The starting design was an antibody Fv modelled against TusB, a sulfurtransferase complex subunit from Thalassolituus.

Target: MILHQILSGKTQTLTDLSTVINPHDGLMLIGDGCYQISNRKLTAMTSNIFARTQDVDCRGLANLAQEIDLKLINDAEWVGLTLRFNKVVSWK

Starting design: VH: QVQLVQSGAEVKKPGSSVKVSCKASGYTFTDYQMSWVRQAPGQGLEYLGYIIPRYGFTNYNEKFKGRVTITADKSTSTAYMELSSLRSEDTAVYYCARVDNDNPLTFDIDVWGQGTMVTVSS VL: DVVMTQSPLSLPVTLGQPASISCRSSQSFSSPSAIGGINWFQQRPGQSPRRLIYKISNRASGVPDRFSGSGSGTDFTLKISRVEAEDVGVYYCMQSYYDPPTFGQGTKLEIK

Modelled complex:
Amino acid sequence: MILHQILSGKTQTLTDLSTVINPHDGLMLIGDGCYQISNRKLTAMTSNIFARTQDVDCRGLANLAQEIDLKLINDAEWVGLTLRFNKVVSWK
Amino acid sequence: QVQLVQSGAEVKKPGSSVKVSCKASGYTFTDYQMSWVRQAPGQGLEYLGYIIPRYGFTNYNEKFKGRVTITADKSTSTAYMELSSLRSEDTAVYYCARVDNDNPLTFDIDVWGQGTMVTVSS
Amino acid sequence: DVVMTQSPLSLPVTLGQPASISCRSSQSFSSPSAIGGINWFQQRPGQSPRRLIYKISNRASGVPDRFSGSGSGTDFTLKISRVEAEDVGVYYCMQSYYDPPTFGQGTKLEIK
Repeated sequence: MILHQILSGKTQTLTDLSTVINPHDGLMLIGDGCYQISNRKLTAMTSNIFARTQDVDCRGLANLAQEIDLKLINDAEWVGLTLRFNKVVSWK
Repeated sequence: QVQLVQSGAEVKKPGSSVKVSCKASGYTFTDYQMSWVRQAPGQGLEYLGYIIPRYGFTNYNEKFKGRVTITADKSTSTAYMELSSLRSEDTAVYYCARVDNDNPLTFDIDVWGQGTMVTVSS
Repeated sequence: DVVMTQSPLSLPVTLGQPASISCRSSQSFSSPSAIGGINWFQQRPGQSPRRLIYKISNRASGVPDRFSGSGSGTDFTLKISRVEAEDVGVYYCMQSYYDPPTFGQGTKLEIK
């Protein structure tokens, strides 16, 4: 199982990810990657979607995040999550 | 056979600390996370936190802010939980619990220790 | 914290009759990974808890087939098709997907 960290809000980033992601993989939205919350393809790729609470809040995305099946996590939870996956990959 | 054997019962005064040990056997200690859970008399179960022994990484329930410390000794396959500034409401049975490692997204418990009674009284 | 609410809290049952325990969560568990965090434990008198059901409906090793779990979203159920004397104890639901993991209040099953 791979944790895919998404740092970019570009539509192409999710398009590229869709070619390699498995449904059991995790998706972690970080920084500008949190703008992917509005992309309907996000929930179609996996149900295991996380976002950094600080990054969601400072971008005003909290209400939008509540509308989808997404787990907001703090930095300690994020570190623990990365240590539990076999591999972590970042997408810029 | 997977087994978690905990240290014996303790009686403590308010303001002191307690350290409970949990010796693991029958599996590779560093392959599984260890959680700690408590049960006050006549009450339900309450999660304290966990450790990833391979890395020494811990995460604690915010309710126990600054009072709980979880450690592990890989050489003895033993986890420890220390609770400081004890109060009477900390009277409970304390359990170590092995986390099932099949799913990195959850903290399902597959094996429980026998429990350690900690009584806090003046 | 996610609140897990069990019903009933006390369950007197006649031997050989069915029993049903409800668990309701304050958060939805709709993804496959989230449902992996929904579990049931049995605590017999004087013993530590043991795992009965994991991932909503899977029986743990050594658990008799009279135990079954079901549910989705926010509503989960543990059923015992025919209660036996050895089933006396307290039953807990747990969610371990959201931090911190949380337990239901427990349901005490007794033979009447």

Numbering is sequential along each chain, and binder residues are labelled VH or VL. CDR-H2 lay against a target helix at Val79, Gly80 and Leu83, while CDR-H3 gathered around Arg84 and reached Phe50 and Phe85. The VL loops met target Ser47, Asn48, Asp69 and Lys71. All structures and outcomes came from comparing computed predictions, and none was measured.

The first round combined lysine in place of VH Phe57, tyrosine in place of VL Ser33 and glutamate in place of VL Tyr98. The phenylalanine had covered target Val79, Gly80 and Leu83, the serine had hydrogen-bonded to Asn48, and the tyrosine had grazed Lys71. Predicted binding was reduced, and no reliable pose emerged. Placing charge on a nonpolar patch may have contributed, although no mutation was isolated.

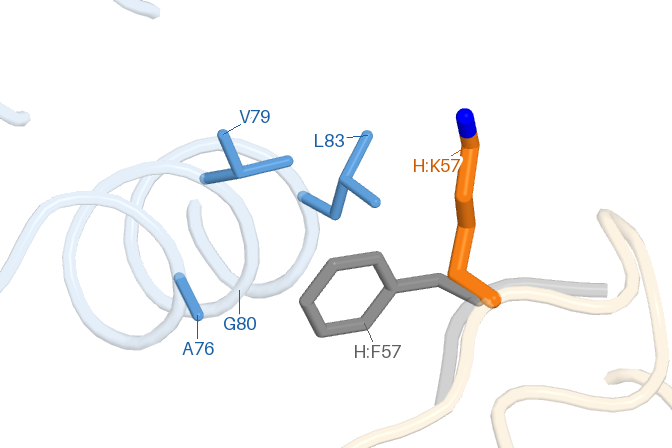
Lysine (orange) in place of VH Phe57 (gray), overlaid on the earlier pose, with target Ala76, Val79, Gly80 and Leu83 in blue. Here and below, any dashes link polar atoms that lie close in one sampled model; only those that persist from model to model count as bonds in the text.

Round two put glutamate in place of VH Phe107, which rested against target Arg84. The variant ranked lower and could not be placed with confidence. An opposite charge apparently did not make up for the ring.

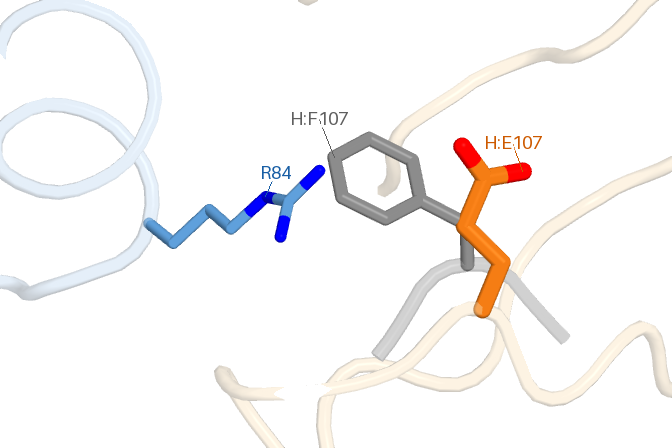
Glutamate in place of VH Phe107, with target Arg84.

Leucine in place of VH Phe107 altered the same contact, and this variant also ranked below the baseline, its pose uncertain. Together, the two rounds suggested that target Arg84 favored an aromatic partner, perhaps for cation–π attraction.

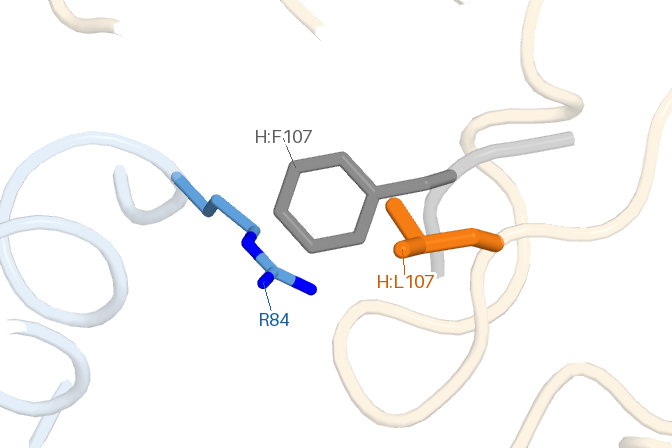
Leucine in place of VH Phe107, with target Arg84.

Round four joined that leucine with serine in place of VH Asp31, which had no steady contact, and aspartate in place of VH Gln33, which touched and hydrogen-bonded to target Arg84. The modelled interface deteriorated, leaving no dependable pose. Since the leucine was unfavorable alone, the part played by its companions remained unclear.

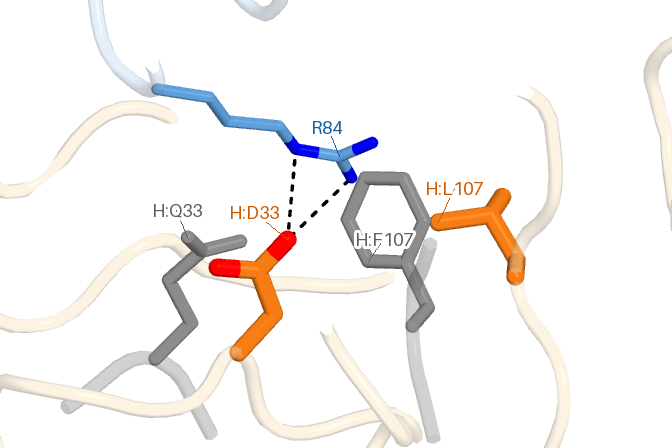
Aspartate in place of VH Gln33 and leucine in place of VH Phe107, with target Arg84.

Next came proline in place of VH Thr106, whose backbone hydrogen-bonded to target Arg84. Predicted binding was sharply reduced, and the pose was unresolved. Proline lacks an amide hydrogen and restricts the backbone, so it may have disrupted the loop's bonding geometry.

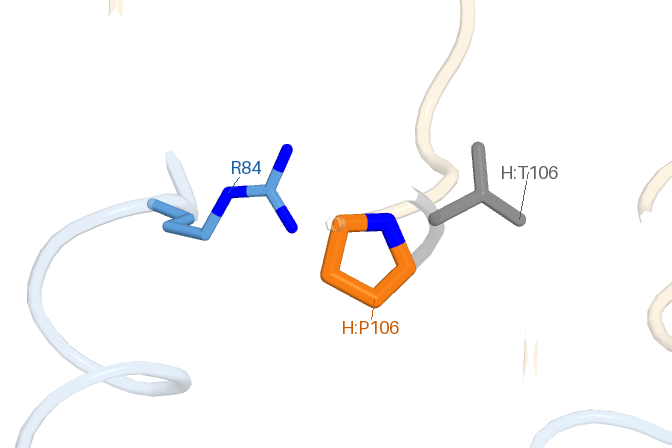
Proline in place of VH Thr106, overlaid on the earlier pose beside target Arg84.

Round six put serine in place of VH Thr106, at the same backbone contact. Predicted binding was essentially unchanged, and the baseline kept threonine. The bond to target Arg84 survived, suggesting that the main chain mattered more than threonine's methyl group.

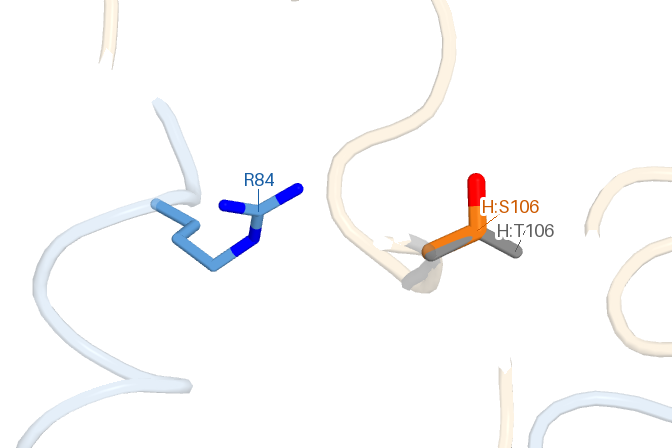
Serine in place of VH Thr106, with target Arg84.

Round seven introduced tyrosine in place of VH Ile52, which leaned on target Leu83. The variant ranked far lower, without a trustworthy pose. The larger side chain probably crowded the helix.

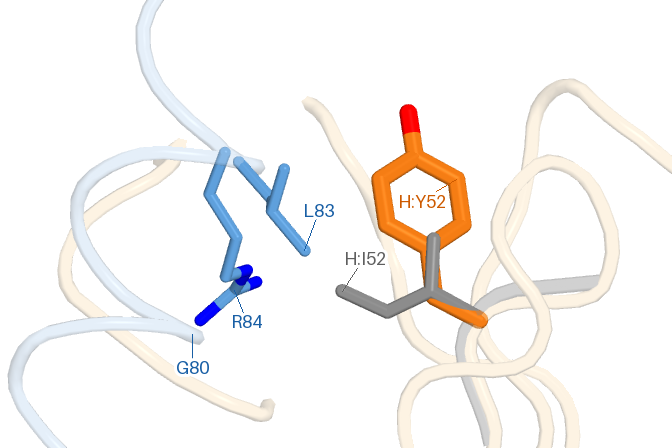
Tyrosine in place of VH Ile52, overlaid on the earlier pose near target Gly80, Leu83 and Arg84.

Phenylalanine in place of VH Ile52 offered target Leu83 the same ring without its hydroxyl. It was expected to be a weaker binder than the baseline, and its placement was also doubtful. Ring bulk seemed unwelcome here, with tyrosine's polar tip perhaps adding a further penalty.

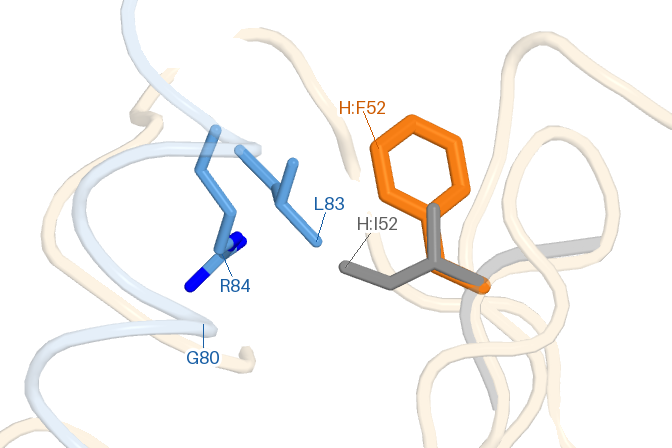
Phenylalanine in place of VH Ile52, overlaid on the earlier pose near target Gly80, Leu83 and Arg84.

Round nine put glutamate in place of VH Pro104, which nestled against target Met1, Arg84 and Phe85 and bonded to Arg84 through its backbone. The modelled interface deteriorated badly, and no clear pose remained. The mutation likely sacrificed both nonpolar packing and loop rigidity.

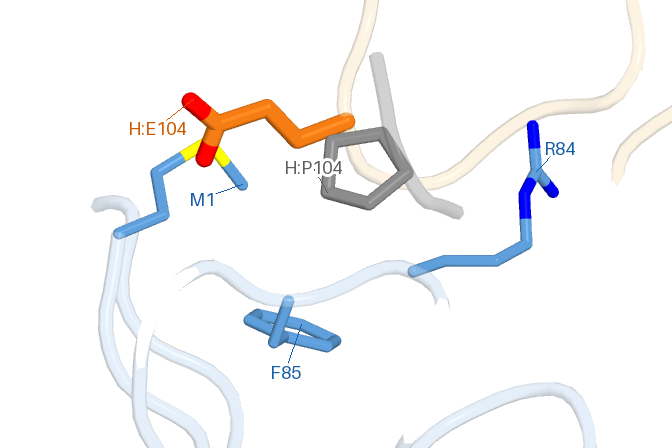
Glutamate in place of VH Pro104, overlaid on the earlier pose near target Met1, Arg84 and Phe85.

Valine in place of VH Leu105 shortened a side chain that touched target Asn48, Phe50 and Phe85. Predicted binding was greatly improved, and this variant became the baseline. Valine kept those partners, while VL Ser33 gained hydrogen bonds to target Ser47 and the backbone of Asn48. The compact, β-branched residue may have let the neighboring VL loop settle closer.

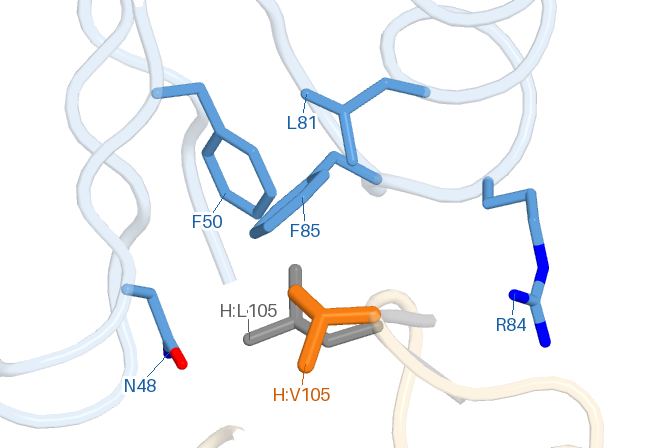
Valine in place of VH Leu105, with target Asn48, Phe50, Leu81, Arg84 and Phe85.

Round eleven put asparagine in place of VL Asp99, which lay against the like-charged target Glu77. The variant ranked far below the new baseline. Asparagine only brushed Glu77, and the pose shifted: VH Gln33 lost target Arg84 and VH Tyr55 lost Leu83, while VH Ile52 reached Val79 and Gly80 and VH Arg54 met Leu83. Removing an apparent repulsion thus rearranged distant contacts, for reasons the local ones did not reveal.

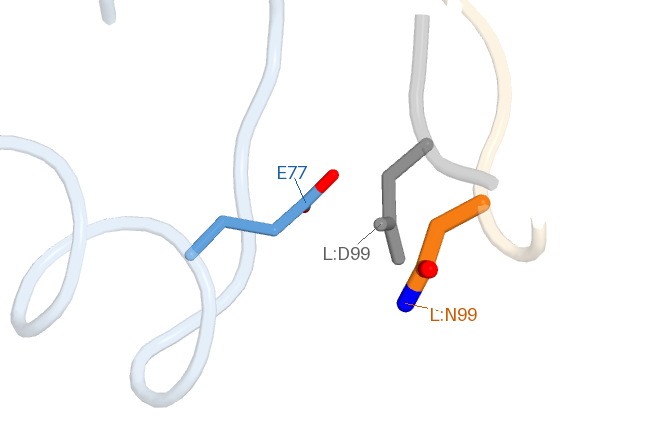
Asparagine in place of VL Asp99, with target Glu77.

Round twelve combined aspartate in place of VH Val99, leucine in place of VL Pro32 and leucine in place of VL Asp99. The original residues had, respectively, grazed target Arg84, touched Ser47 and rested on Glu77. Predicted binding was greatly reduced, with no credible pose. Losing the VL acid may again have hurt, but the effects could not be separated.

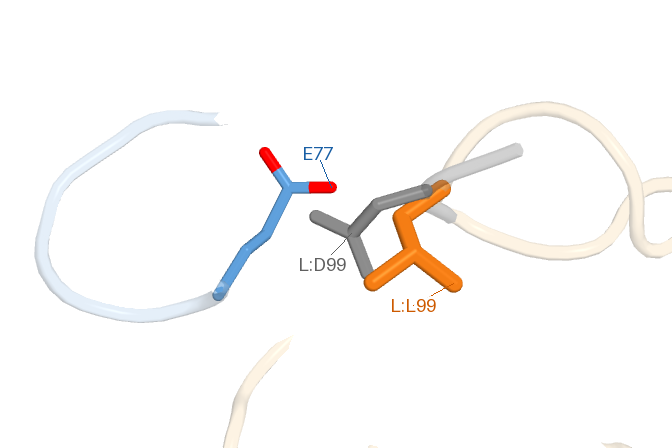
Leucine in place of VL Asp99, overlaid on the earlier pose beside target Glu77.

Round thirteen brought tyrosine in place of VH Phe57, isoleucine in place of VH Asp102 and lysine in place of VL Asp99. These positions had covered the target's Val79, Gly80 and Leu83 patch, skimmed Met1 and adjoined Glu77, respectively. The variant was expected to be a much weaker binder, and its pose was indeterminate. A positive charge opposite Glu77 was evidently not enough to carry this combination.

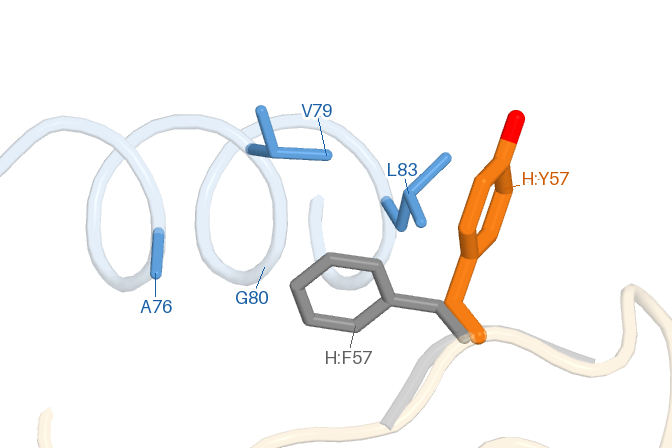
Tyrosine in place of VH Phe57, overlaid on the earlier pose near target Ala76, Val79, Gly80 and Leu83.

Round fourteen combined serine in place of VH Gln33, isoleucine in place of VH Val99 and arginine in place of VL Ala34. The glutamine had hydrogen-bonded to target Arg84, the valine had grazed it, and the alanine had no stable partner. The modelled interface improved, and all three mutations entered the baseline. VL Arg34 formed a salt bridge with target Asp69 and a hydrogen bond to the Leu70 backbone, while both new VH residues only skimmed Arg84. VL Ser31 traded packing on Asp69 for a hydrogen bond, VL Ser30 lost its own bond there, and VH Asn103 lost a backbone bond to Arg84. The salt bridge plausibly offset these losses, though the arginine was never tested alone.

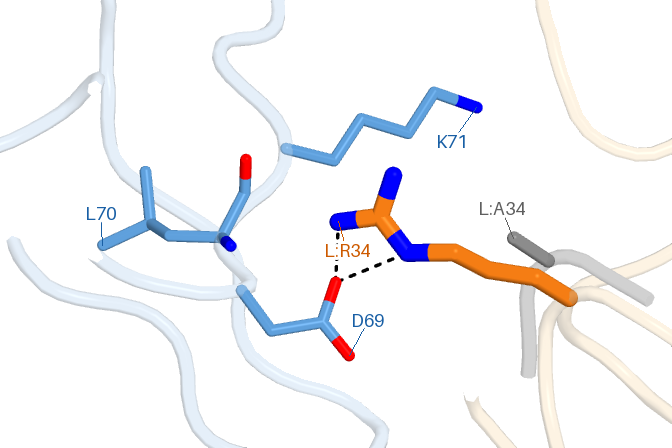
Arginine in place of VL Ala34, with target Asp69, Leu70 and Lys71.

Round fifteen put isoleucine in place of VH Phe57 on the helical patch, alanine in place of VH Asp100 at the fringe of target Arg84, and leucine in place of VL Ser31, which hydrogen-bonded to Asp69. The variant ranked far lower. In a shifted pose, isoleucine reached only Leu83, alanine still grazed Arg84, and leucine touched Asp69 without bonding. VL Ser33 exchanged bonds to target Ser47 for bonds to Asp69, and VH Val105 lost Phe85. Poorer coverage of the helix and the altered polar network could both have contributed.

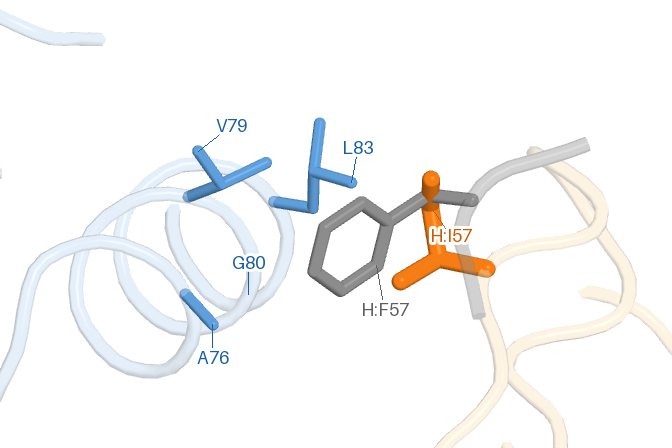
Isoleucine in place of VH Phe57, with target Ala76, Val79, Gly80 and Leu83.

Glutamate in place of VL Asp99 lengthened the acid lying against target Glu77. The variant was expected to be a stronger binder and became the baseline. Both the packing and the closeness of like charges persisted, so the contacts did not explain the gain. The extra methylene may have given the carboxylate more freedom to position itself.

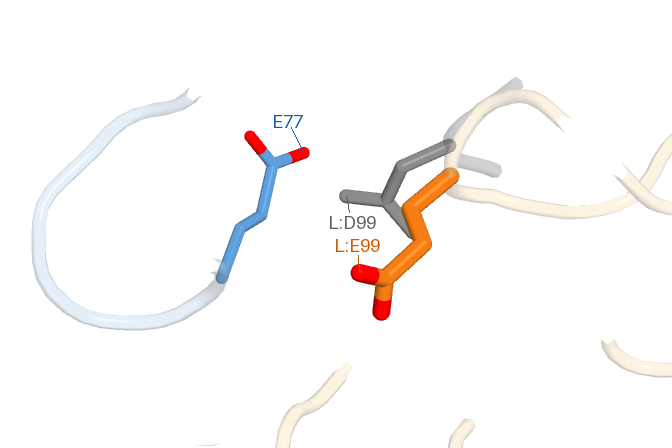
Glutamate in place of VL Asp99, with target Glu77.

Round seventeen put aspartate in place of VH Asn103, which lightly touched target Arg84. The ranking hardly moved, and the baseline stood. Aspartate's contact was equally marginal, probably too slight for its charge to help.

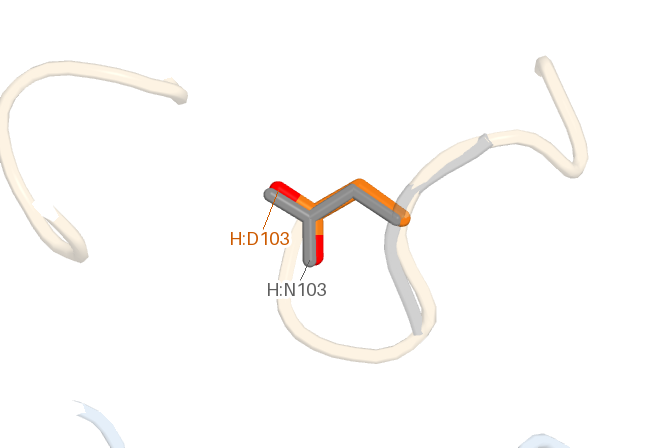
Aspartate in place of VH Asn103, with no target residue near enough to draw.

Round eighteen repeated glutamate in place of VH Pro104 on the current baseline, where proline still met target Met1, Arg84 and Phe85. Predicted binding was again greatly reduced, with no settled pose. The gains elsewhere had apparently not made the proline dispensable.

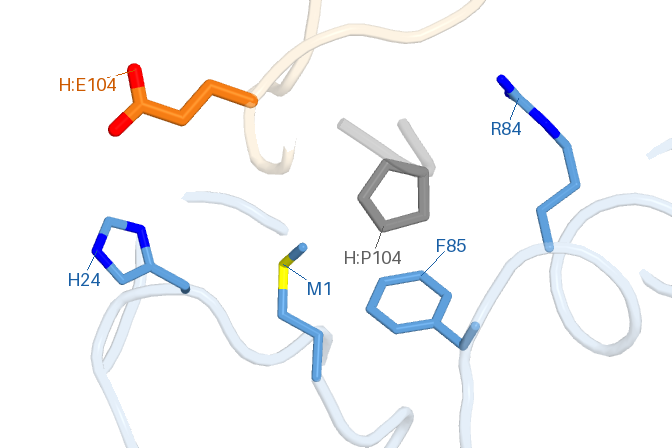
Glutamate in place of VH Pro104, overlaid on the earlier pose near target Met1, His24, Arg84 and Phe85.

The best design was that of round sixteen, carrying VH Ser33, Ile99 and Val105 with VL Arg34 and Glu99. It ranked far above the start, and its interface was predicted with confidence.

Final design: VH: QVQLVQSGAEVKKPGSSVKVSCKASGYTFTDYSMSWVRQAPGQGLEYLGYIIPRYGFTNYNEKFKGRVTITADKSTSTAYMELSSLRSEDTAVYYCARIDNDNPVTFDIDVWGQGTMVTVSS VL: DVVMTQSPLSLPVTLGQPASISCRSSQSFSSPSRIGGINWFQQRPGQSPRRLIYKISNRASGVPDRFSGSGSGTDFTLKISRVEAEDVGVYYCMQSYYEPPTFGQGTKLEIK

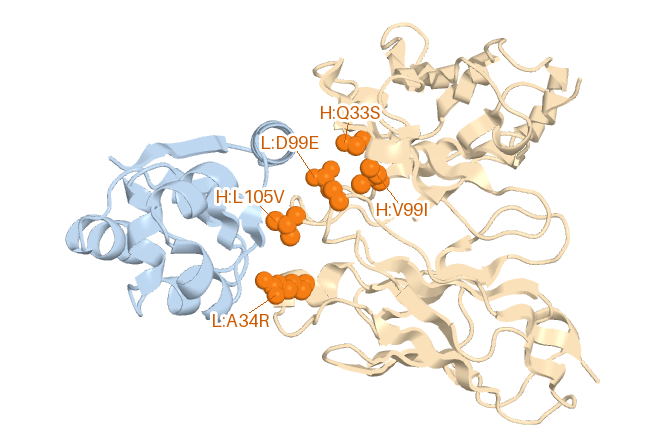
The final complex, with the target pale blue, the binder pale orange and side chains that differ from the start as orange spheres.

Overall, the predictions favored nonpolar cover for the target helix around Leu83, supplied by VH Ile52 and the rings of VH Tyr55 and Phe57, although the last was varied only in combinations. Around target Arg84 and Phe85, they favored rigid VH Pro104, compact VH Val105, threonine or serine preserving the backbone bond at VH 106, and aromatic VH Phe107. On the polar side, the preferred design had VL Ser33 bonding to target Ser47 and Asn48, VL Arg34 pairing with Asp69, and VL Tyr97 and Tyr98 lying against Lys71. At VL 99 the predictions preferred an acid, especially glutamate, despite nearby target Glu77. They disfavored rings at VH 52, proline at VH 106, loss of that VL acid, and giving up the packing of VH 104 or 107 for a negative charge beside target Arg84.